Side-chain substitutions in a minibinder against a Bacteroidota protein

The target was a protein from Bacteroidota that contains a type I restriction enzyme R protein N-terminal domain, and the sequence used may represent just one domain.

Target sequence: MFSPTPLNLPPFKARISKKNNAIYIFDELRKKELVLTPEEWVRQHWINYLSMIKNYPKALMNIEGGLRLNSLQRRSDLLIYNSKGHKIVLAEFKAPHVKITQKVFEQIANYNSVHRIPYLLVSNGINHYYCKVDFDRESYEFIEEIPAYEEIG

The binder was a helical miniprotein of 85 residues.

Starting sequence: MTVREALKLIMSIIQDPDGVNPSAILKEVEEYVDNNDIEEGGSMAMRWMLQIAAKHPKLSEKDRKQAEKIIKKVKKKLRERRRRQ

In silico complex, binder last:
């Protein structure tokens, strides 16, 4: 059963089904039903928000794509490309009751020291942390929201 | 103190500034930065997390300015490390 905690994200009409004692959610990226977990609930809300509200094309979104540092972020990671094939957004998601800890920031930062993705997102569906990385100026800018695809794609 | 322990202290401010003493924590983090080399990944994580802390609505202006000061120190130390290679 999904957690009762409301997310700090716009609601969407998820395709939910119930089989036996499990609840499933349809994943539009992978075109299949997944067991609905609290973390999957967060991820699917972000996919919907990014695609429907921020205009990121779903075809450019990849779950588990390219994030192999220490082999621990397989299903938690969303990687978004632009139409030129550049990686522009890296996201890490946690279940809503999981507190975001320094470990997530350390892991993403270590990955990004090599892969140099310009926009970073960490979220448990309640708290969202964004960063714009300007590698030419060696600066990290706090941003209050992920930009729309038209601004950075 | 390790970089991971310093990051954990910063995270405690992010999670609940009212439940900790941010001034004391930031003093400890600044001392760590002053006395240690910080690798690129640690520098990035620390600067990002300090920016998050600095923007927390419950953080005092004094502590926000201190966090911003530390961010500048971490950036400077990374630049100095790169010159020494």
């Amino acid at each position: 059963m999904f957690s009762p905690t409301p997310l700090n994200l716009p609601p969407f009409k998820a395709r939910i089904s119930k089989k036996n004692n499990a609840i499933y959610i349809f994943d539009e990226l992978r075109k299949k039903e997944l067991v609905l977990t609290p973390e999957e609930w967060v991820r699917q809300h972000w996919i919907n928000y990014l695609s429907m509200i921020k205009n990121y094309p779903k075809a450019l979104m990849n779950i588990e794509g390219g994030l192999r540092l220490n082999s621990l972020q397989r299903r938690s990671d969303l990687l978004i490309y632009n139409s030129k094939g550049h990686k522009i957004v890296l996201a890490e998601f946690k279940a809503p009751h999981v507190k975001i800890t320094q470990k997530v920031f350390e892991q993403i930062a270590n990955y990004n020291s090599v892969h140099r993705i310009p926009y970073l997102l960490v979220s448990n569906g309640i708290n969202h942390y964004y960063c714009k990385v300007d590698f030419d100026r060696e600066s990290y800018e706090f941003i209050e929201e992920i930009p729309a695809y038209e601004e950075i794609g | 103190m390790t970089v991971r322990e310093a990051l954990k202290l910063i995270m405690s401010i992010i999670q609940d500034p009212d439940g900790v003493n941010p001034s004391a924590i930031l003093k400890e983090v600044e001392e760590y930065v002053d006395n240690n080399d910080i690798e690129e990944g640690g520098s990035m994580a620390m600067r990002w997390m300090l920016q998050i802390a600095a923007k927390h609505p419950k953080l005092s202006e004094k502590d926000r300015k201190q966090a911003e000061k530390i961010i500048k120190k971490v950036k400077k130390k990374l630049r100095e490390r790169r010159r020494r290679q």

The site on the target combined a helix bearing Gln102, Phe105 and Glu106 with strands bearing Tyr129, Glu138, Tyr140 and Phe142. All structures and binding effects here were computed, so experiments might show something different. Each trial made one substitution in the incumbent, the best design so far, and was compared with it. Only improvements were carried forward.

Trial 1, K8L, replaced a lysine in the binder's first helix that lay against target Gln102. The variant was predicted to bind far less tightly than the incumbent and was dropped. It could not be placed reliably on the target, so its contacts offered no explanation. Possibly a branched, nonpolar leucine suited the polar glutamine less well than a flexible lysine did.

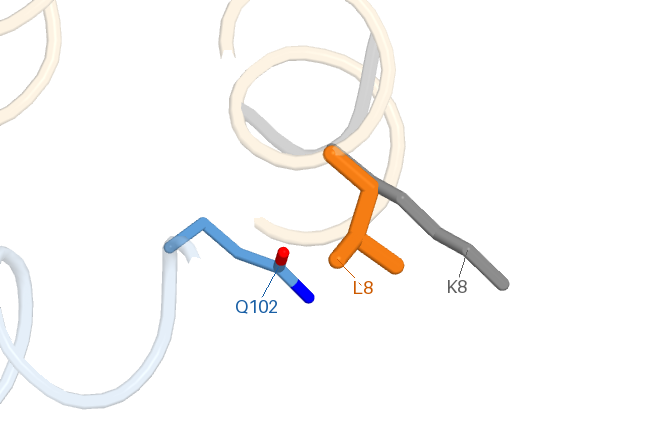
K8L laid onto the earlier design's pose, with the old side chain in gray, the new one in orange and target Gln102 in blue. These views use one predicted model apiece and draw its polar contacts as dashes; the text counts only contacts that most of the models share.

Trial 2, R4S, changed a first-helix arginine that formed a salt bridge with target Glu106. The predicted outcome for engagement of the target was an improvement, and the variant became the incumbent. Binder Ser4 hydrogen-bonded to the same glutamate. A short serine has less motion to lose on binding than arginine, which may have outweighed the loss of the charge pair.

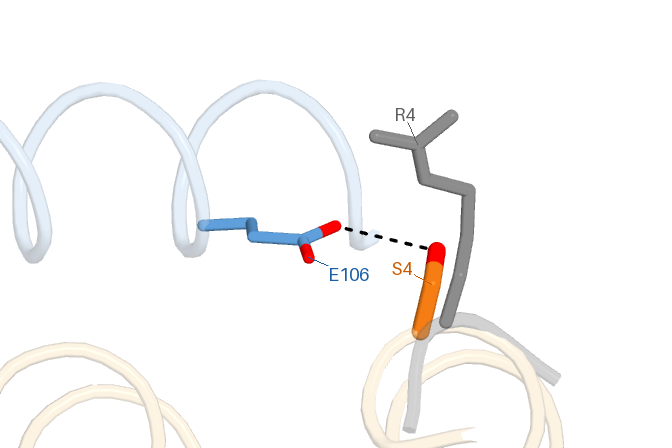
R4S beside target Glu106.

Trial 3, K55F, altered a lysine in the binder's third helix that only grazed target Phe142. Afterwards the modelled binder held on about as tightly as the incumbent, so lysine stayed. The new ring rested against Phe142, but this closer contact brought no evident benefit.

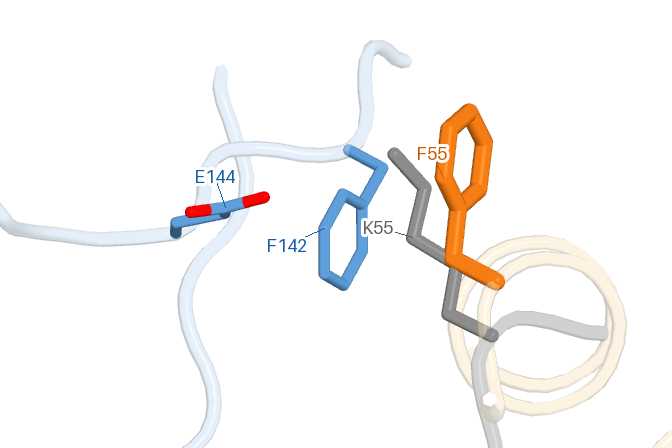
K55F with target Phe142 and Glu144.

Trial 4, L78A, shortened a fourth-helix leucine that had no consistent contact with the target. The prediction placed the variant above the incumbent, and it was carried forward. Alanine made no consistent contact either, and binder Lys75 lost its hydrogen bond to the backbone of target Glu138. The contacts did not explain the gain.

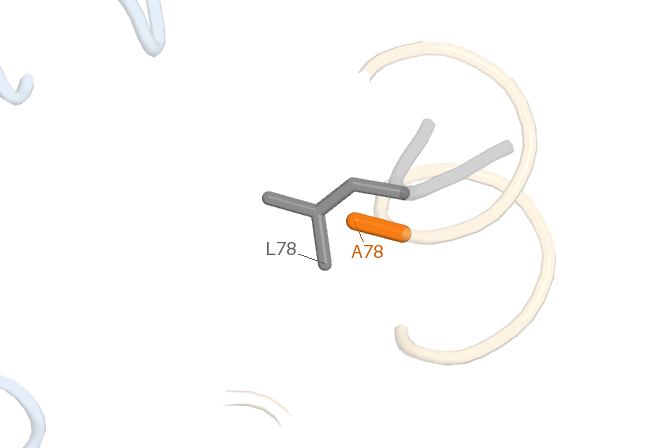
L78A, with no target residue near enough to be drawn.

Trial 5, Q15N, shortened a first-helix glutamine that hydrogen-bonded to the backbone of target Ile100. With it, the binder was expected to bind much as before, and glutamine was retained. Asparagine, one methylene shorter, made no lasting contact, which suggested that the hydrogen bond had contributed little.

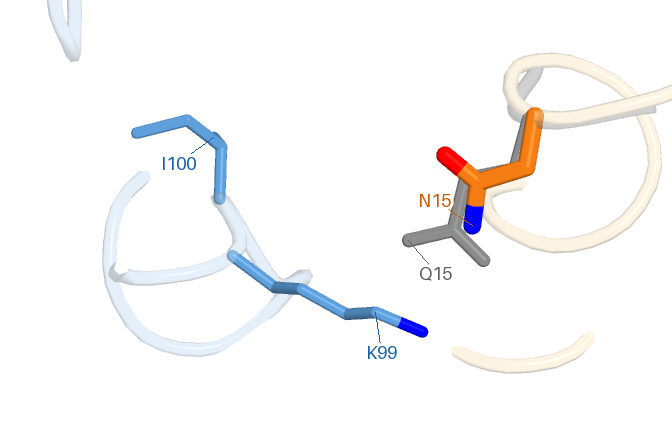
Q15N with target Lys99 and Ile100.

Trial 6, I14F, put an aromatic ring in place of a first-helix isoleucine that leaned on target Tyr129. The variant was predicted to bind about as well as the incumbent and was not kept. Phenylalanine still met Tyr129. Binder Ser4 and Met11 gained contacts with target Gln102, while binder Ala45 lost touch with target Phe105, and these shifts may have offset one another.

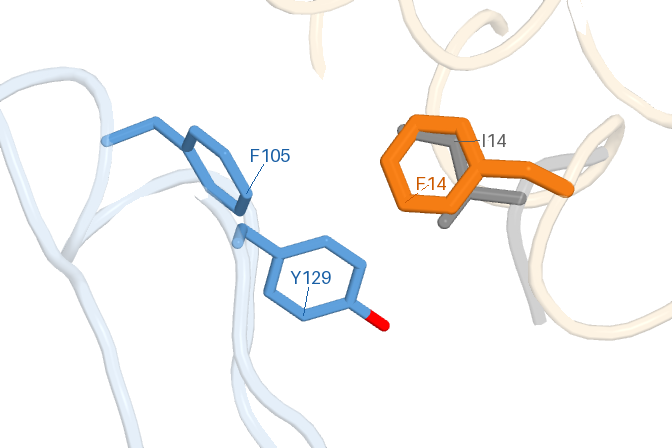
I14F with target Phe105 and Tyr129.

Trial 7, R47A, cut back a third-helix arginine that hydrogen-bonded to the backbone of target Glu138 and lay against target Tyr140. The computed result was an improvement in binding, making this the incumbent. Alanine kept the Tyr140 contact. Binder Glu40 gained a salt bridge to target Arg116 and a contact with target Phe135, and binder Met11 met target Gln102. Meanwhile binder Ile14, Ala45 and Lys75 lost contacts with target Tyr129, Phe105 and Arg137, respectively. Removing the long, positive side chain may have freed Glu40 or let the helix settle differently.

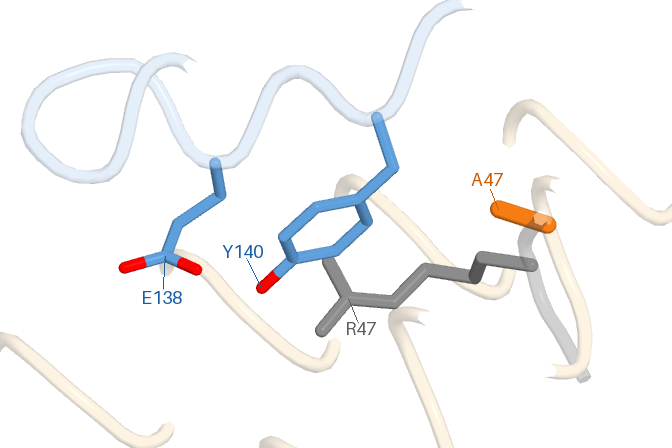
R47A with target Glu138 and Tyr140.

Trial 8 made K55F again, now in a binder carrying R4S, L78A and R47A, whose Lys55 rested on target Phe142. The modelled variant held on far more loosely than the incumbent and was discarded. Phenylalanine also met Phe142, and binder Lys75 gained a hydrogen bond to the backbone of target Tyr140. However, binder Trp48 lost its contact with Phe142, and binder Glu40 parted from target Phe135. The ring may have disturbed the surrounding fit. A substitution that was neutral in one background had proved costly in another.

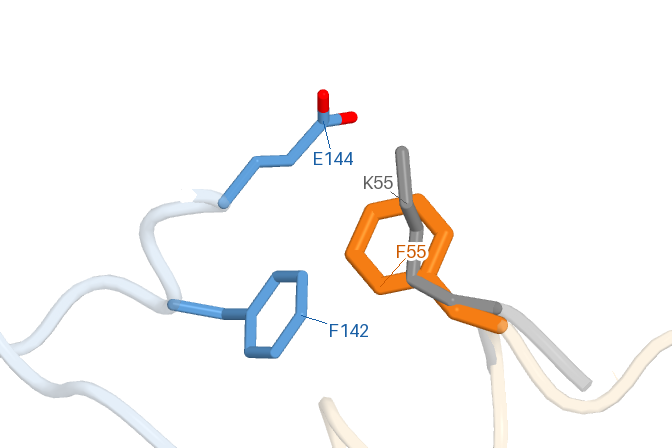
K55F with target Phe142 and Glu144.

Trial 9, I14M, returned to binder Ile14, which by then only brushed target Tyr129. Predicted binding was level with the incumbent's, and isoleucine remained. Methionine reached target Phe105 instead. Taken with I14F, this suggested a position that tolerated different hydrophobic shapes without rewarding either replacement.

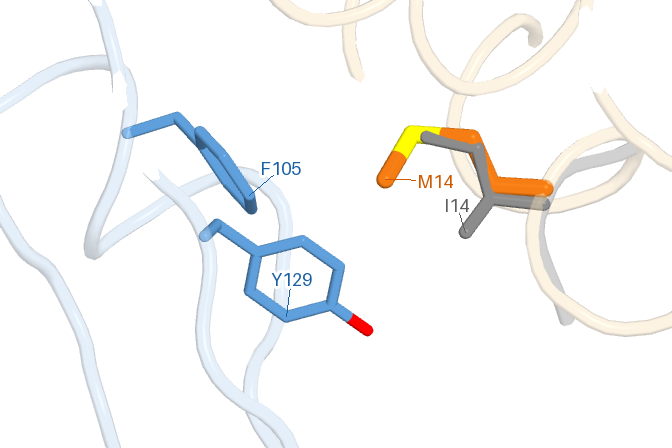
I14M with target Phe105 and Tyr129.

Trial 10, M49L, exchanged a third-helix methionine that sat against target Gln102 and Phe105. With leucine, the binder was expected to bind less avidly, so methionine stayed. Leucine touched the same residues and binder Lys75 gained contacts with target Tyr140, but binder Trp48 lost target Phe142. The branched side chain perhaps fitted less easily than pliable methionine and shifted the neighbouring tryptophan.

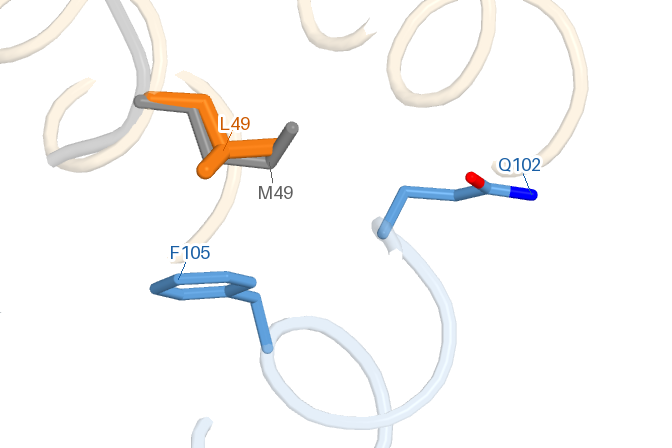
M49L with target Gln102 and Phe105.

Trial 11, A78L, restored leucine where binder Ala78 now lay against target Glu138 and Tyr140. The predicted outcome for binding was a loss, and alanine was kept. Leucine touched the same pair. Binder Gln15 gained a hydrogen bond to the backbone of target Ile100, and binder Met44 reached target Leu120. Yet binder Glu40 and Met44 both left target Phe135, and binder Trp48 left target Phe142. Extra bulk here probably changed how the third helix was seated, in keeping with trial 4.

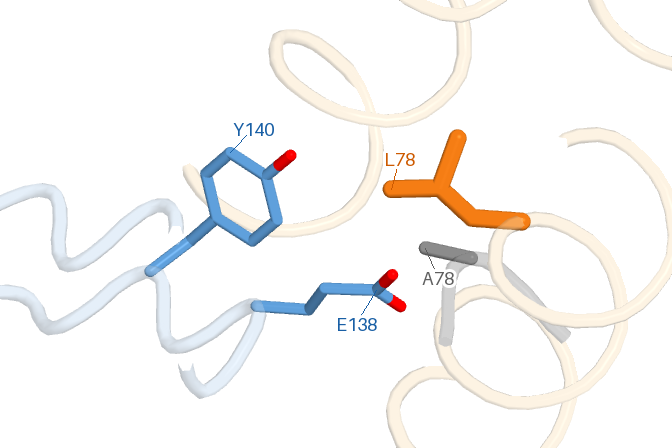
A78L with target Glu138 and Tyr140.

Trial 12, M44E, put a negative charge in place of a third-helix methionine nestled among target Ala109, Asn112, Phe135 and Tyr140. The binder's predicted hold was far looser than the incumbent's, and the variant was rejected. No dependable bound arrangement emerged. A likely reason was the cost of stripping water from a carboxylate in largely nonpolar surroundings.

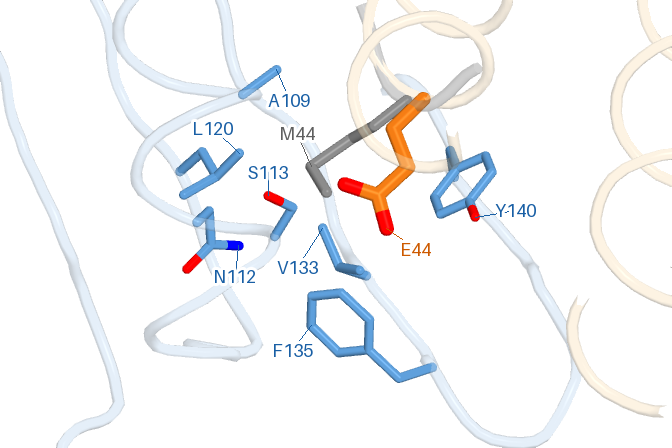
M44E laid onto the earlier design's pose, with target residues including Ala109, Asn112, Phe135 and Tyr140.

Trial 13, A78K, introduced lysine at the binder alanine touching target Glu138 and Tyr140. The calculation put the variant far below the incumbent, which stood. Lysine formed a salt bridge with Glu138 and a hydrogen bond with Tyr140. As with leucine, though, binder Met44 gained target Leu120 while both it and binder Glu40 lost target Phe135. Small size seemed to matter more here than complementary charge.

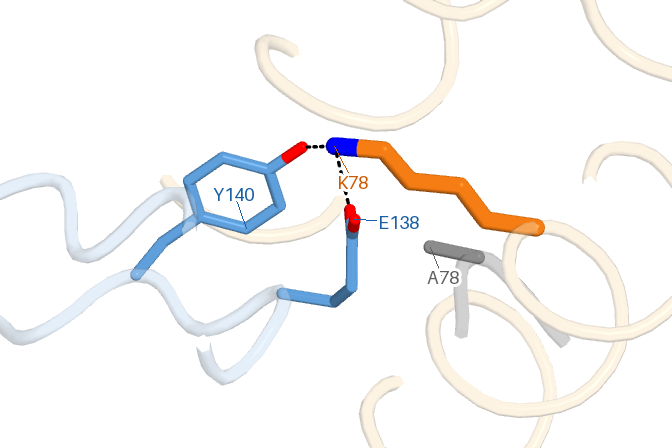
A78K with target Glu138 and Tyr140.

Trial 14, I52K, replaced a third-helix isoleucine that contacted target Phe105, Tyr129 and Phe142. With lysine, the binder was expected to bind far less avidly, and isoleucine was retained. The model found no convincing placement for the variant. This aromatic cluster probably needed a compact hydrophobic partner and offered too little compensation for burying a charge.

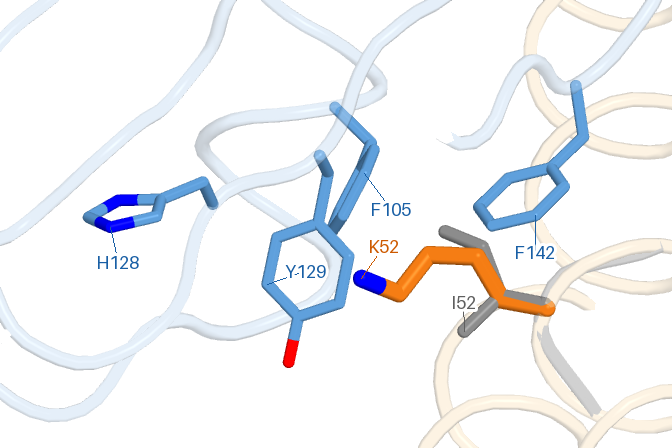
I52K laid onto the earlier design's pose, with target Phe105, His128, Tyr129 and Phe142.

Trial 15, Q51G, removed a third-helix side chain that hydrogen-bonded to the backbone of target Tyr140 and Phe142 and lay against target Glu141 and Phe142. The variant was predicted to bind more tightly than the incumbent and took its place. Glycine only skimmed Phe142, while binder Glu40 gained a hydrogen bond to Tyr140. Glycine usually destabilizes a helix, but here the space it left may have allowed a better fit against the target's strand.

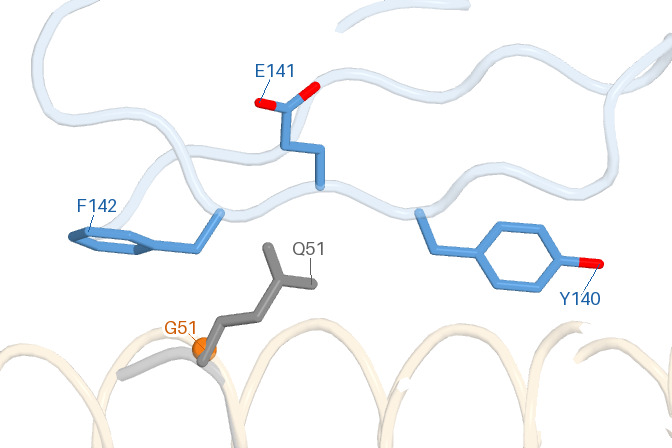
Q51G with target Tyr140, Glu141 and Phe142.

Trial 16, L7K, changed a first-helix leucine resting on target Gln102 and Glu106. The computed outcome was a large loss of binding, so leucine stayed. Although lysine could in principle pair with Glu106, the variant had no trustworthy bound structure. Leucine's fit against the nonpolar stems of those side chains was presumably worth more than an opposite charge.

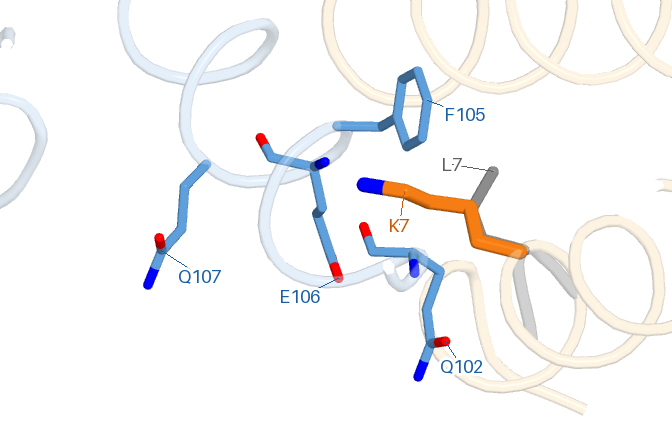
L7K laid onto the earlier design's pose, with target Gln102, Phe105, Glu106 and Gln107.

Trial 17, V3I, enlarged a first-helix valine in marginal contact with target Glu106. The modelled binder then held on about as tightly as the incumbent, and valine remained. Isoleucine's contact was just as slight, suggesting that the position was too peripheral for an extra carbon to matter.

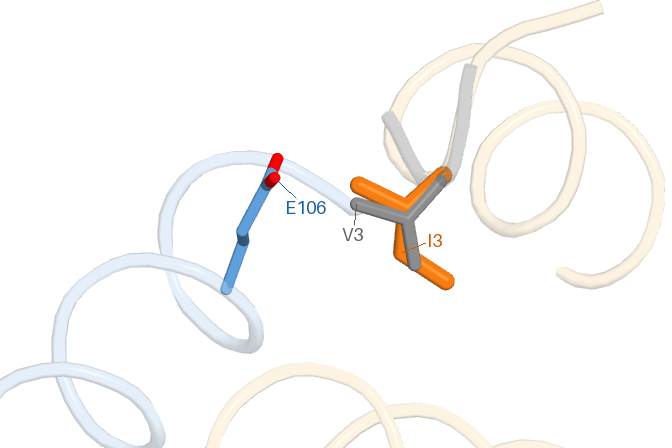
V3I beside target Glu106.

The best design overall came from trial 15 and carried R4S, R47A, Q51G and L78A. It was predicted to bind far better than the starting design, and its interface was modelled with confidence.

Final sequence: MTVSEALKLIMSIIQDPDGVNPSAILKEVEEYVDNNDIEEGGSMAMAWMLGIAAKHPKLSEKDRKQAEKIIKKVKKKARERRRRQ

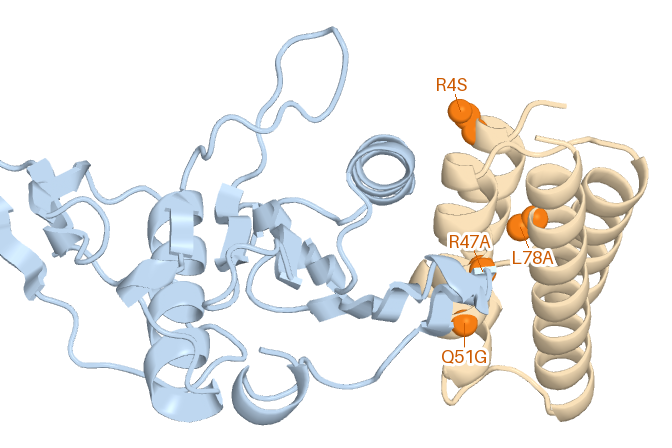
The whole final complex, with the target in pale blue, the binder in pale orange and the side chains that differ from the start as orange spheres.

Against this target, the predictions favored a hydrophobic face on the binder's first and third helices. They preferred Leu7 against target Gln102 and Glu106, Met44 beside target Phe135 and Tyr140, flexible Met49 on target Phe105, and Ile52 in the aromatic cluster. Binder Lys8 was also much preferred to leucine. Binder Trp48 reached from the target's helix to its strands and hydrogen-bonded to the backbone of target Tyr130, while binder Met11 lay near target Ile100 and Phe105. Both looked central, although neither was varied.

Around that face, the predictions favored small binder residues: serine at 4, alanine at 47 and 78, and glycine at 51. Binder Glu40 and Arg82, also untested, supplied salt bridges, the former to target Arg116 and the latter to target Asp136 and Glu138. Binder positions 3, 14 and 15 were indifferent to the substitutions tried. The changes to avoid were charge at 7, 44 or 52, leucine at 8 or 49, bulk at 78 and, in the later background, phenylalanine at 55. An added hydrogen bond or salt bridge was a poor guide to predicted binding unless the fit of the whole face was considered with it.